# Fitting a minibinder to a cyanobacterial L,D-transpeptidase

A tryptophan projects from a helix of the target, an L,D-transpeptidase from Cyanobacteriota, and meets both a helix and a strand of a 71-residue minibinder. All structures here are computed, and each substitution's effect is inferred from those predictions rather than measured.

Target sequence: MQLRSLLLTAALGLGALATVPVQAETSIQISLKDRYLTLLDDGQVIGKYPVAIGAPESPTPAGSYAVTKMDPQPVYHKKGKVIAPGPNNPVGVRYVAYVQIGTGEYAIHGTAWPNWVKLRAAVSLGCIRMLNSDVIQVYNRIKVGTPVVVTN

Starting binder: DEEEEEIAEEAAELLVEDMDFHGRPVIDLKITRVRRLPSDDPDERRFTIRYEAKLEATGETLFGVVELIVD

The predicted pose of the binder on its target:
């Protein structure tokens, strides 16, 4: 009998069987200073990804938000352009909204311009741009209601 | 310096492509200033880039700023 279950038995010995709280929650932290998105699971970092952010003249608003809408196959519609999800789509392959301020929706999404993301550029109208492969990894670990904390 | 020229050239190309795609094609785009910014991480080099872009449709000149991080 392997008593390495001392770690397990300490957790199991509490007898929280009547109410089993969800202990593992994902959350997103975005540093506007460092221009990284950090994905956490129960406080542990499980991913860290470069991002592009709002340009100095159209800054990404700092604050504590939560995922409001998720689209696994965003179609781009603007001024007669209809673009399928993918590497040629300005929002790339995934779209994750996290706040509405007035008529403006702020989101984490993919990109058609990965070089801006690799340069961690401040270039957008305020949304958070990710490499398409990275936003897929984040998308698969979150849900509506996942906290999104944006800091300077 | 050679890095500033390379960064300015890359930014200009990306900006022209980005603006054209968003329905704002430009006749001319000019990088007017590149400055290195302070960084807390000695392995990072941070730049602010000012540009002017003359819009094809109106002839109007727009002014803008982007920031980049190179490591």
């Amino acid at each position: 009998m392997q008593l390495r279950s001392l770690l397990l038995t300490a957790a199991l010995g509490l007898g929280a069987l009547a109410t089993v709280p969800v202990q593992a929650e994902t959350s997103i932290q975005i540093s506007l200073k460092d221009r990284y998105l950090t994905l956490l699971d129960d406080g542990q970092v499980i991913g860290k990804y470069p991002v592009a952010i709002g340009a100095p003249e159209s800054p990404t608003p700092a604050g504590s938000y939560a995922v409001t809408k998720m689209d696994p196959q965003p179609v781009y519609h603007k001024k007669g352009k209809v673009i399928a999800p993918g590497p040629n789509n300005p929002v790339g392959v995934r779209y994750v909204a996290y706040v509405q301020i007035g008529t403006g929706e702020y989101a984490i999404h993919g990109t058609a311009w990965p070089n801006w993301v690799k340069l961690r550029a401040a270039v957008s109208l305020g949304c958070i741009r990710m490499l398409n492969s990275d936003v897929i990894q984040v998308y698969n670990r979150i849900k509506v209601g996942t906290p999104v904390v944006v800091t300077n | 310096d050679e890095e500033e020229e390379e960064i300015a050239e890359e930014a200009a190309e990306l900006l022209v492509e980005d603006m054209d795609f968003h329905g704002r094609p430009v006749i001319d785009l000019k990088i007017t200033r590149v400055r290195r910014l302070p960084s807390d991480d000695p392995d990072e080099r941070r730049f602010t880039i000012r540009y002017e872009a003359k819009l094809e449709a109106t002839g109007e000149t727009l002014f803008g700023v982007v920031e980049l991080i190179v490591d």

That tryptophan is W116. The binder's first helix lies against it and nearby W113, while the binder's third strand pairs with the target backbone at L119 and A122, beside the target's basic K33, R35 and R120. Each round modifies the parent sequence, the best design so far. Substituted residues always belong to the binder, and their contact partners to the target.

## Round 1: L14I + E67Y

Helix residue L14 rests against N115 and W116. On the strand, E67 forms a salt bridge with R35, touches P56 and pairs with the A122 backbone. The substitutions are predicted to diminish binding greatly, leaving no reliable placement for the binder. Losing the salt bridge may contribute, but the two effects cannot be separated.

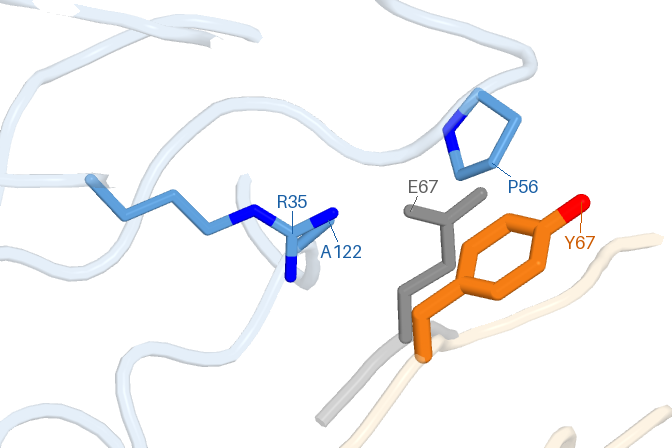
E67Y near R35, P56 and A122, with the old side chain gray, the new one orange and target residues blue. In every panel, a dashed line is a polar contact in that particular model; only those that persist from model to model count as bonds in the text.

## Round 2: L14D + D18E

One turn beyond L14 and its contacts with N115 and W116, binder D18 hydrogen-bonds to W116 and pairs with R129. This variant is predicted to bind more weakly. D14 keeps only W116, while E18 retains R129 and trades the hydrogen bond for contact with W113. Placing a charge against the tryptophan at position 14 may be costly.

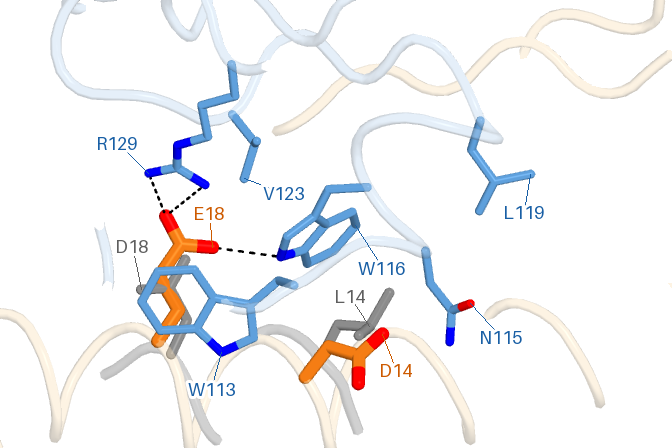
L14D + D18E with target W113, N115, W116 and R129.

## Round 3: R46T + E67V

R46, on the second strand, bonds to the K33 backbone and pairs with D34, though it sits near the like charge of R35, the partner of binder E67. The calculation strongly disfavors the pair. No dependable complex emerges, suggesting that any relief from repulsion is outweighed by the lost salt bridges.

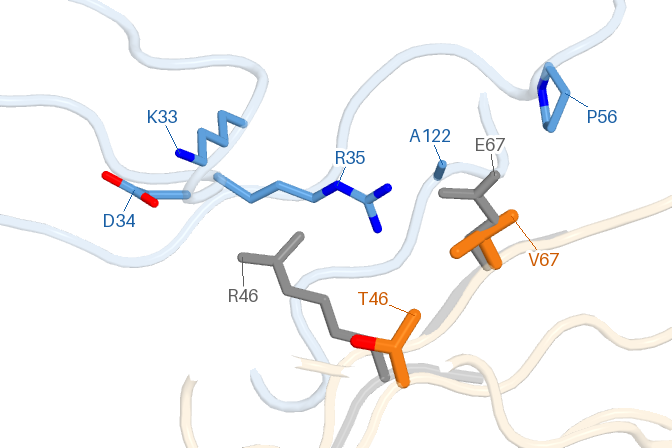
R46T + E67V with target K33, D34 and R35.

## Round 4: F21Y + G23F

Near the helix end, F21 lies against I83, P90 and W113, while loop residue G23 has no stable partner. Predicted binding is essentially unchanged. Y21 hydrogen-bonds to the N88 and N89 backbone and F23 reaches K81, but these added contacts bring no evident advantage.

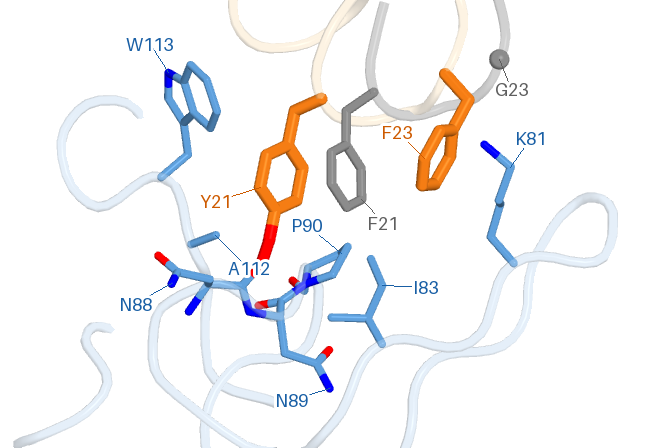
F21Y + G23F with target K81, N88, N89, P90 and W113.

## Round 5: H22L

Helix residue H22 only grazes Y76 and P90. The calculation is indifferent to leucine here. L22 merely brushes K78, so one marginal contact seems to replace another.

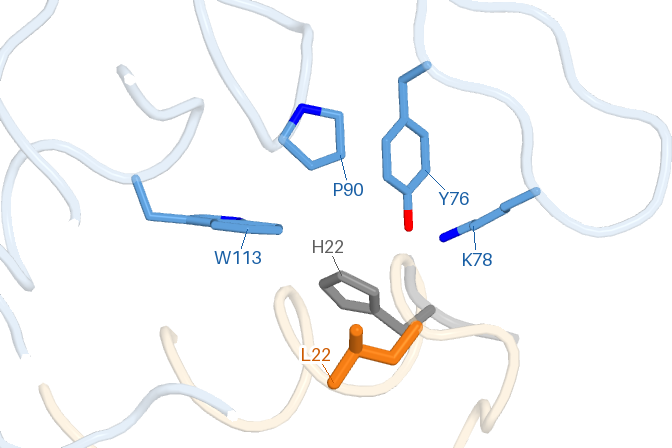
H22L with target Y76, K78 and P90.

## Round 6: I69Y + V70F

On the third strand, I69 lies against R35 and R120 and pairs with the backbone of L119, which V70 scarcely reaches. The result is a large predicted loss. Y69 keeps those contacts and adds a bond to the K33 backbone, but binder D40 and E44 lose their salt bridges to K33 and R120, and D18 its bond to W116. The bulky rings may shift the whole binder.

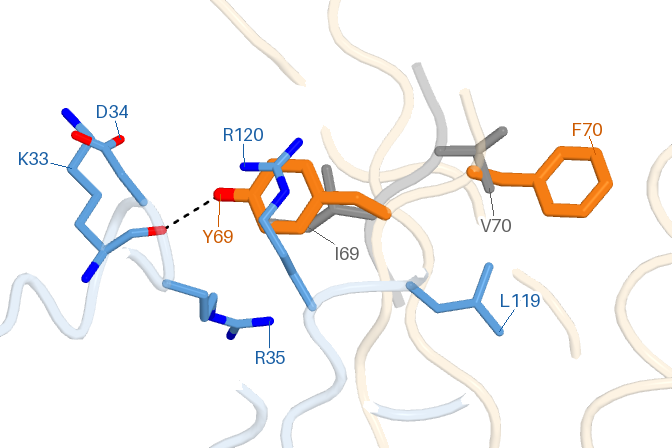
I69Y + V70F with target K33, R35, L119 and R120.

## Round 7: L15K + L68A

L15 meets W116 from the helix, and L68 meets W116, L119 and A121 from the strand. Binding is predicted to weaken sharply, and the binder finds no convincing position. Adding a charge while removing nonpolar bulk probably spoils the seat for the tryptophan.

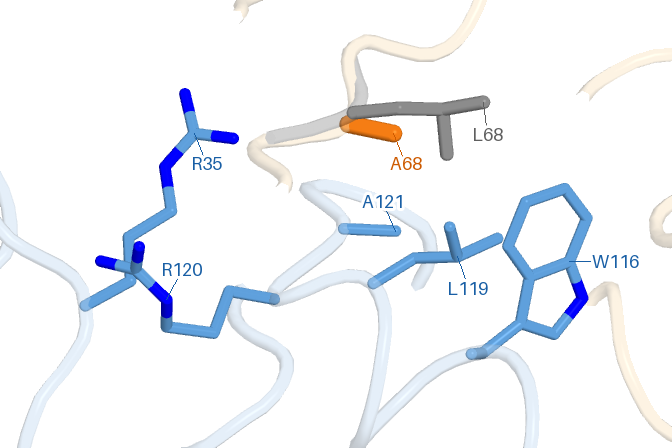
L68A with target W116, L119 and A121.

## Round 8: F21D + I69W

F21 covers I83, P90 and W113, while I69 adjoins R35 and R120. This combination is heavily disfavored by the calculation. The docking is too uncertain to interpret, and a carboxylate on a nonpolar patch, an oversized strand residue or both could be responsible.

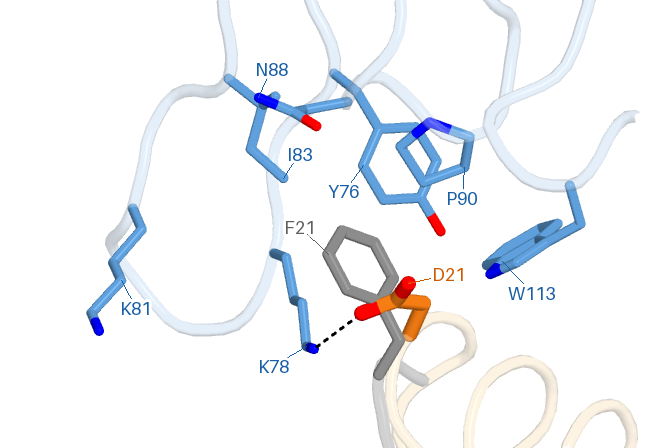
F21D with target I83, P90 and W113.

## Round 9: L14Q + D40Q

L14 contacts N115 and W116, and loop residue D40 pairs with K33. The variant is predicted to bind far more weakly. Q14 keeps both neighbors and bonds to the W116 backbone, but the K33 salt bridge disappears, as does the bond from binder D18 to W116. The new hydrogen bond apparently cannot compensate.

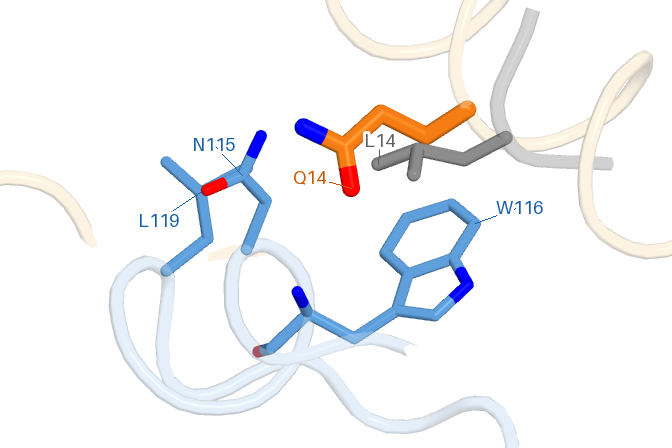
L14Q with target N115, W116 and L119.

## Round 10: A11V

Helix residue A11 sits just within reach of W116. Valine leaves predicted binding about level. It makes fuller contact with the tryptophan while binder E67 loses some packing against A122, perhaps an even trade.

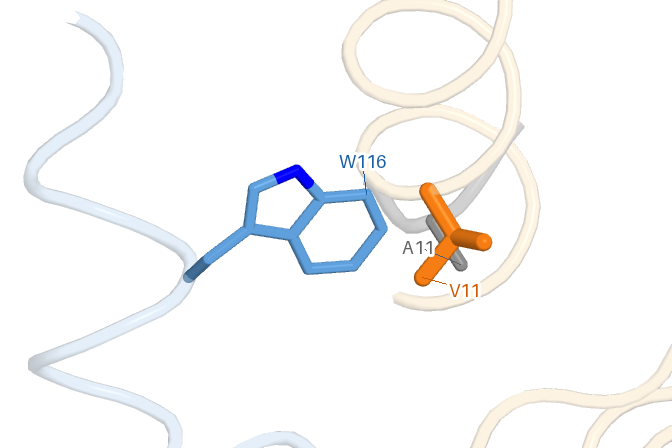
A11V with target W116.

## Round 11: D18G + V66L

D18 engages W116 and R129, and strand residue V66 touches V123. The calculation shows no clear preference. G18 gives up both polar interactions, and binder E17 and F21 come away from W113, but L66 now reaches W116. Extra strand packing may offset a looser helix.

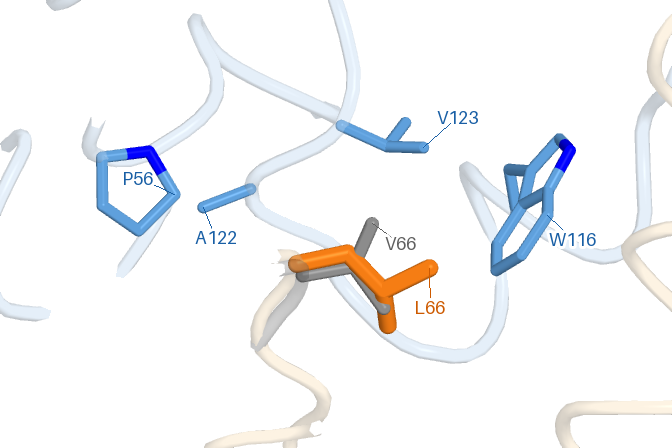
V66L with target W116 and V123.

## Round 12: E10D + E67D

Both acids become shorter: E10 on the helix skims N115 and L119, while E67 contacts R35, P56 and A122. The pair is predicted to diminish binding. D10 has no lasting contact, and D67 keeps the salt bridge and backbone bond but stops packing against P56 and A122. Glutamate's length may therefore matter alongside its charge.

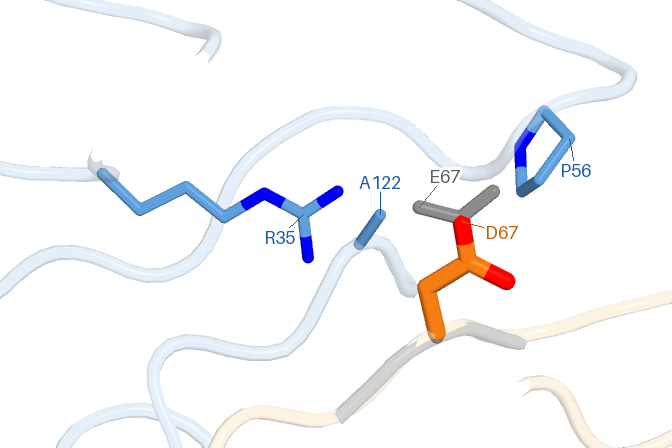
E67D with target R35, P56 and A122.

## Round 13: A11S + L68V

The parent sequence is still the starting binder, with A11 at the edge of W116 and L68 against W116, L119 and A121. These substitutions are predicted to boost binding, and both are carried forward. S11 remains peripheral and V68 releases A121. Binder V66 gains W116 and D18 gains W113, although E17 and F21 lose W113 and F21 also leaves P90. A smaller, strand-favoring valine may let the binder settle differently, but neither substitution is tested alone.

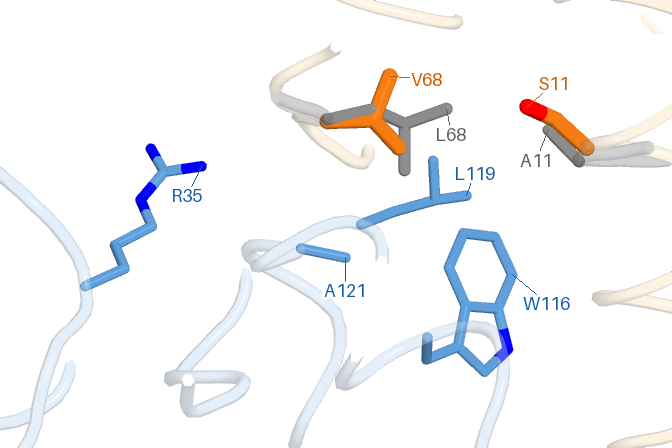
A11S + L68V with target W116, L119 and A121.

## Round 14: D18E

In the new parent sequence, D18 touches W113 and pairs with R129 but lacks its earlier bond to W116. Glutamate gives a predicted gain and is kept. E18 holds both contacts and restores that bond, probably through its longer reach. Binder S11, E17 and F21 also settle against W116, W113 and I83, respectively. The predicted loss in round 2 thus likely reflects L14D or the different background.

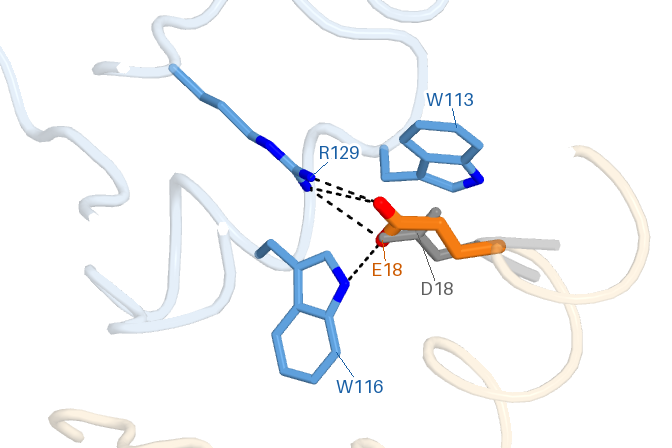
D18E with target W113, W116 and R129.

## Round 15: V66I

V66 now lies against both W116 and V123. Isoleucine makes little difference to predicted binding, so valine stays. I66 has the same partners while binder V68 loses W116, as though the two side chains compete for space.

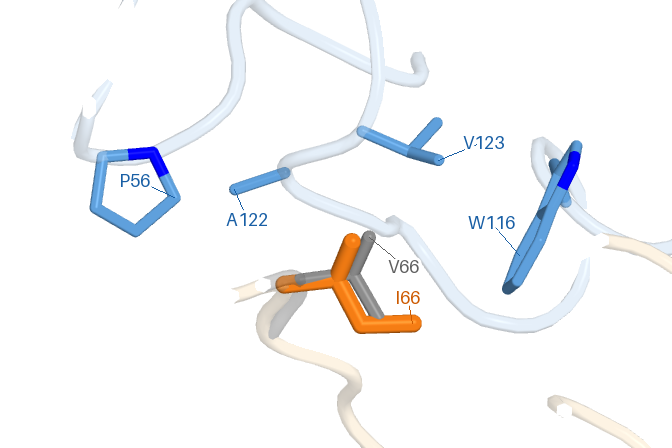
V66I with target W116 and V123.

## Round 16: E17S + H22Y

On the helix, E17 leans on W113, and H22 now touches W113 and hydrogen-bonds to Y76. The variant is predicted to bind more tightly and becomes the parent sequence. S17 hydrogen-bonds to W113, Y22 drops the Y76 bond and covers P90 and W113, and binder L14 also reaches W113. Fuller enclosure of this tryptophan is a plausible reason, with the credit belonging to the pair.

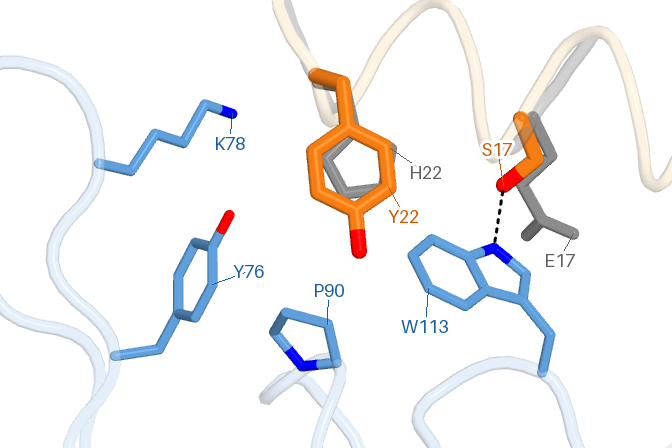
E17S + H22Y with target Y76, P90 and W113.

## Round 17: F21M

F21 now nestles among Y76, K78, I83, P90 and W113, with its backbone bonded to K78. Methionine is neutral in the calculation and is not adopted. It loses Y76 and K78 and moves the backbone bond to K81. Keeping I83, P90 and W113 covered appears sufficient.

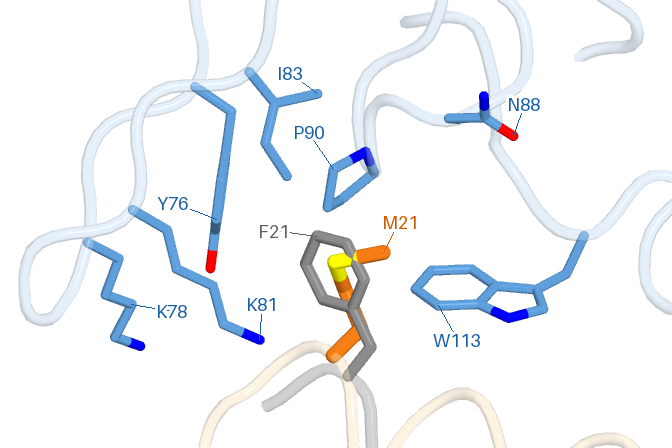
F21M with target Y76, K78, K81, I83, P90 and W113.

## Round 18: E10L + F21M

The same replacement in the F21 pocket is combined with one at E10, which lies on the fringe of N115 and L119. Predicted binding holds steady, and neither is retained. M21 repeats its previous contacts, and L10 seems too distant to gain from being nonpolar.

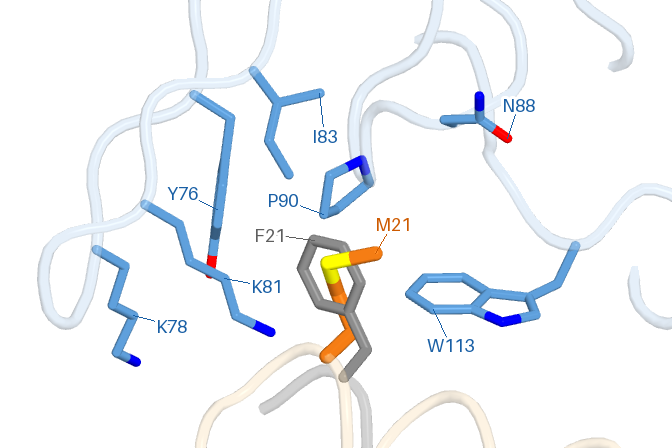
F21M with target K81, I83, P90 and W113.

## What the target wants from a binder

The best design carries A11S + E17S + D18E + H22Y + L68V. It is predicted to bind far more tightly than the starting binder, with a confidently modelled interface.

Final binder: DEEEEEIAEESAELLVSEMDFYGRPVIDLKITRVRRLPSDDPDERRFTIRYEAKLEATGETLFGVVEVIVD

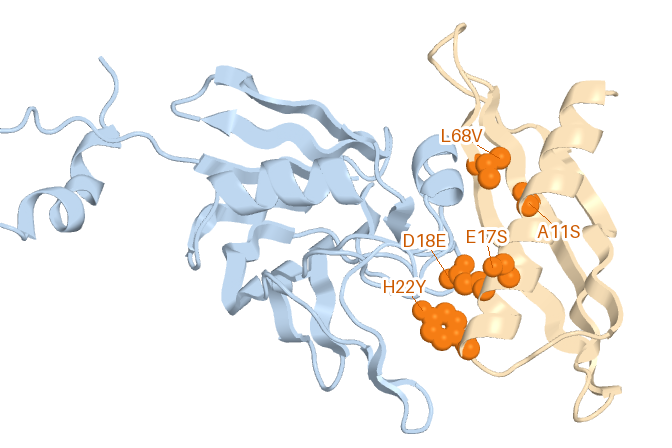
The final complex, with the target pale blue, the binder pale orange and side chains that differ from the start as orange spheres.

The predictions favor a binder that encloses target W113 and W116. Around W116, that means leucines at binder positions 14 and 15 and compact nonpolar residues at 66 and 68, with serine at 11 accompanying valine at 68. Glutamate at 18 reaches both tryptophans and R129, while serine at 17 and tyrosine at 22 together suit W113. Position 21 tolerates an aromatic residue or methionine over target P90 and W113.

Along the strand, the favored designs preserve backbone pairing with target L119 and A122, glutamate at 67 for R35, and loop acids at 40, 44 and 71 for K33 and R120. The calculations argue against polar residues at 14, charges at 15 or 21, replacing E67, alanine at 68 and large rings at 69. Each of those warnings comes from paired substitutions, so the individual culprits remain uncertain.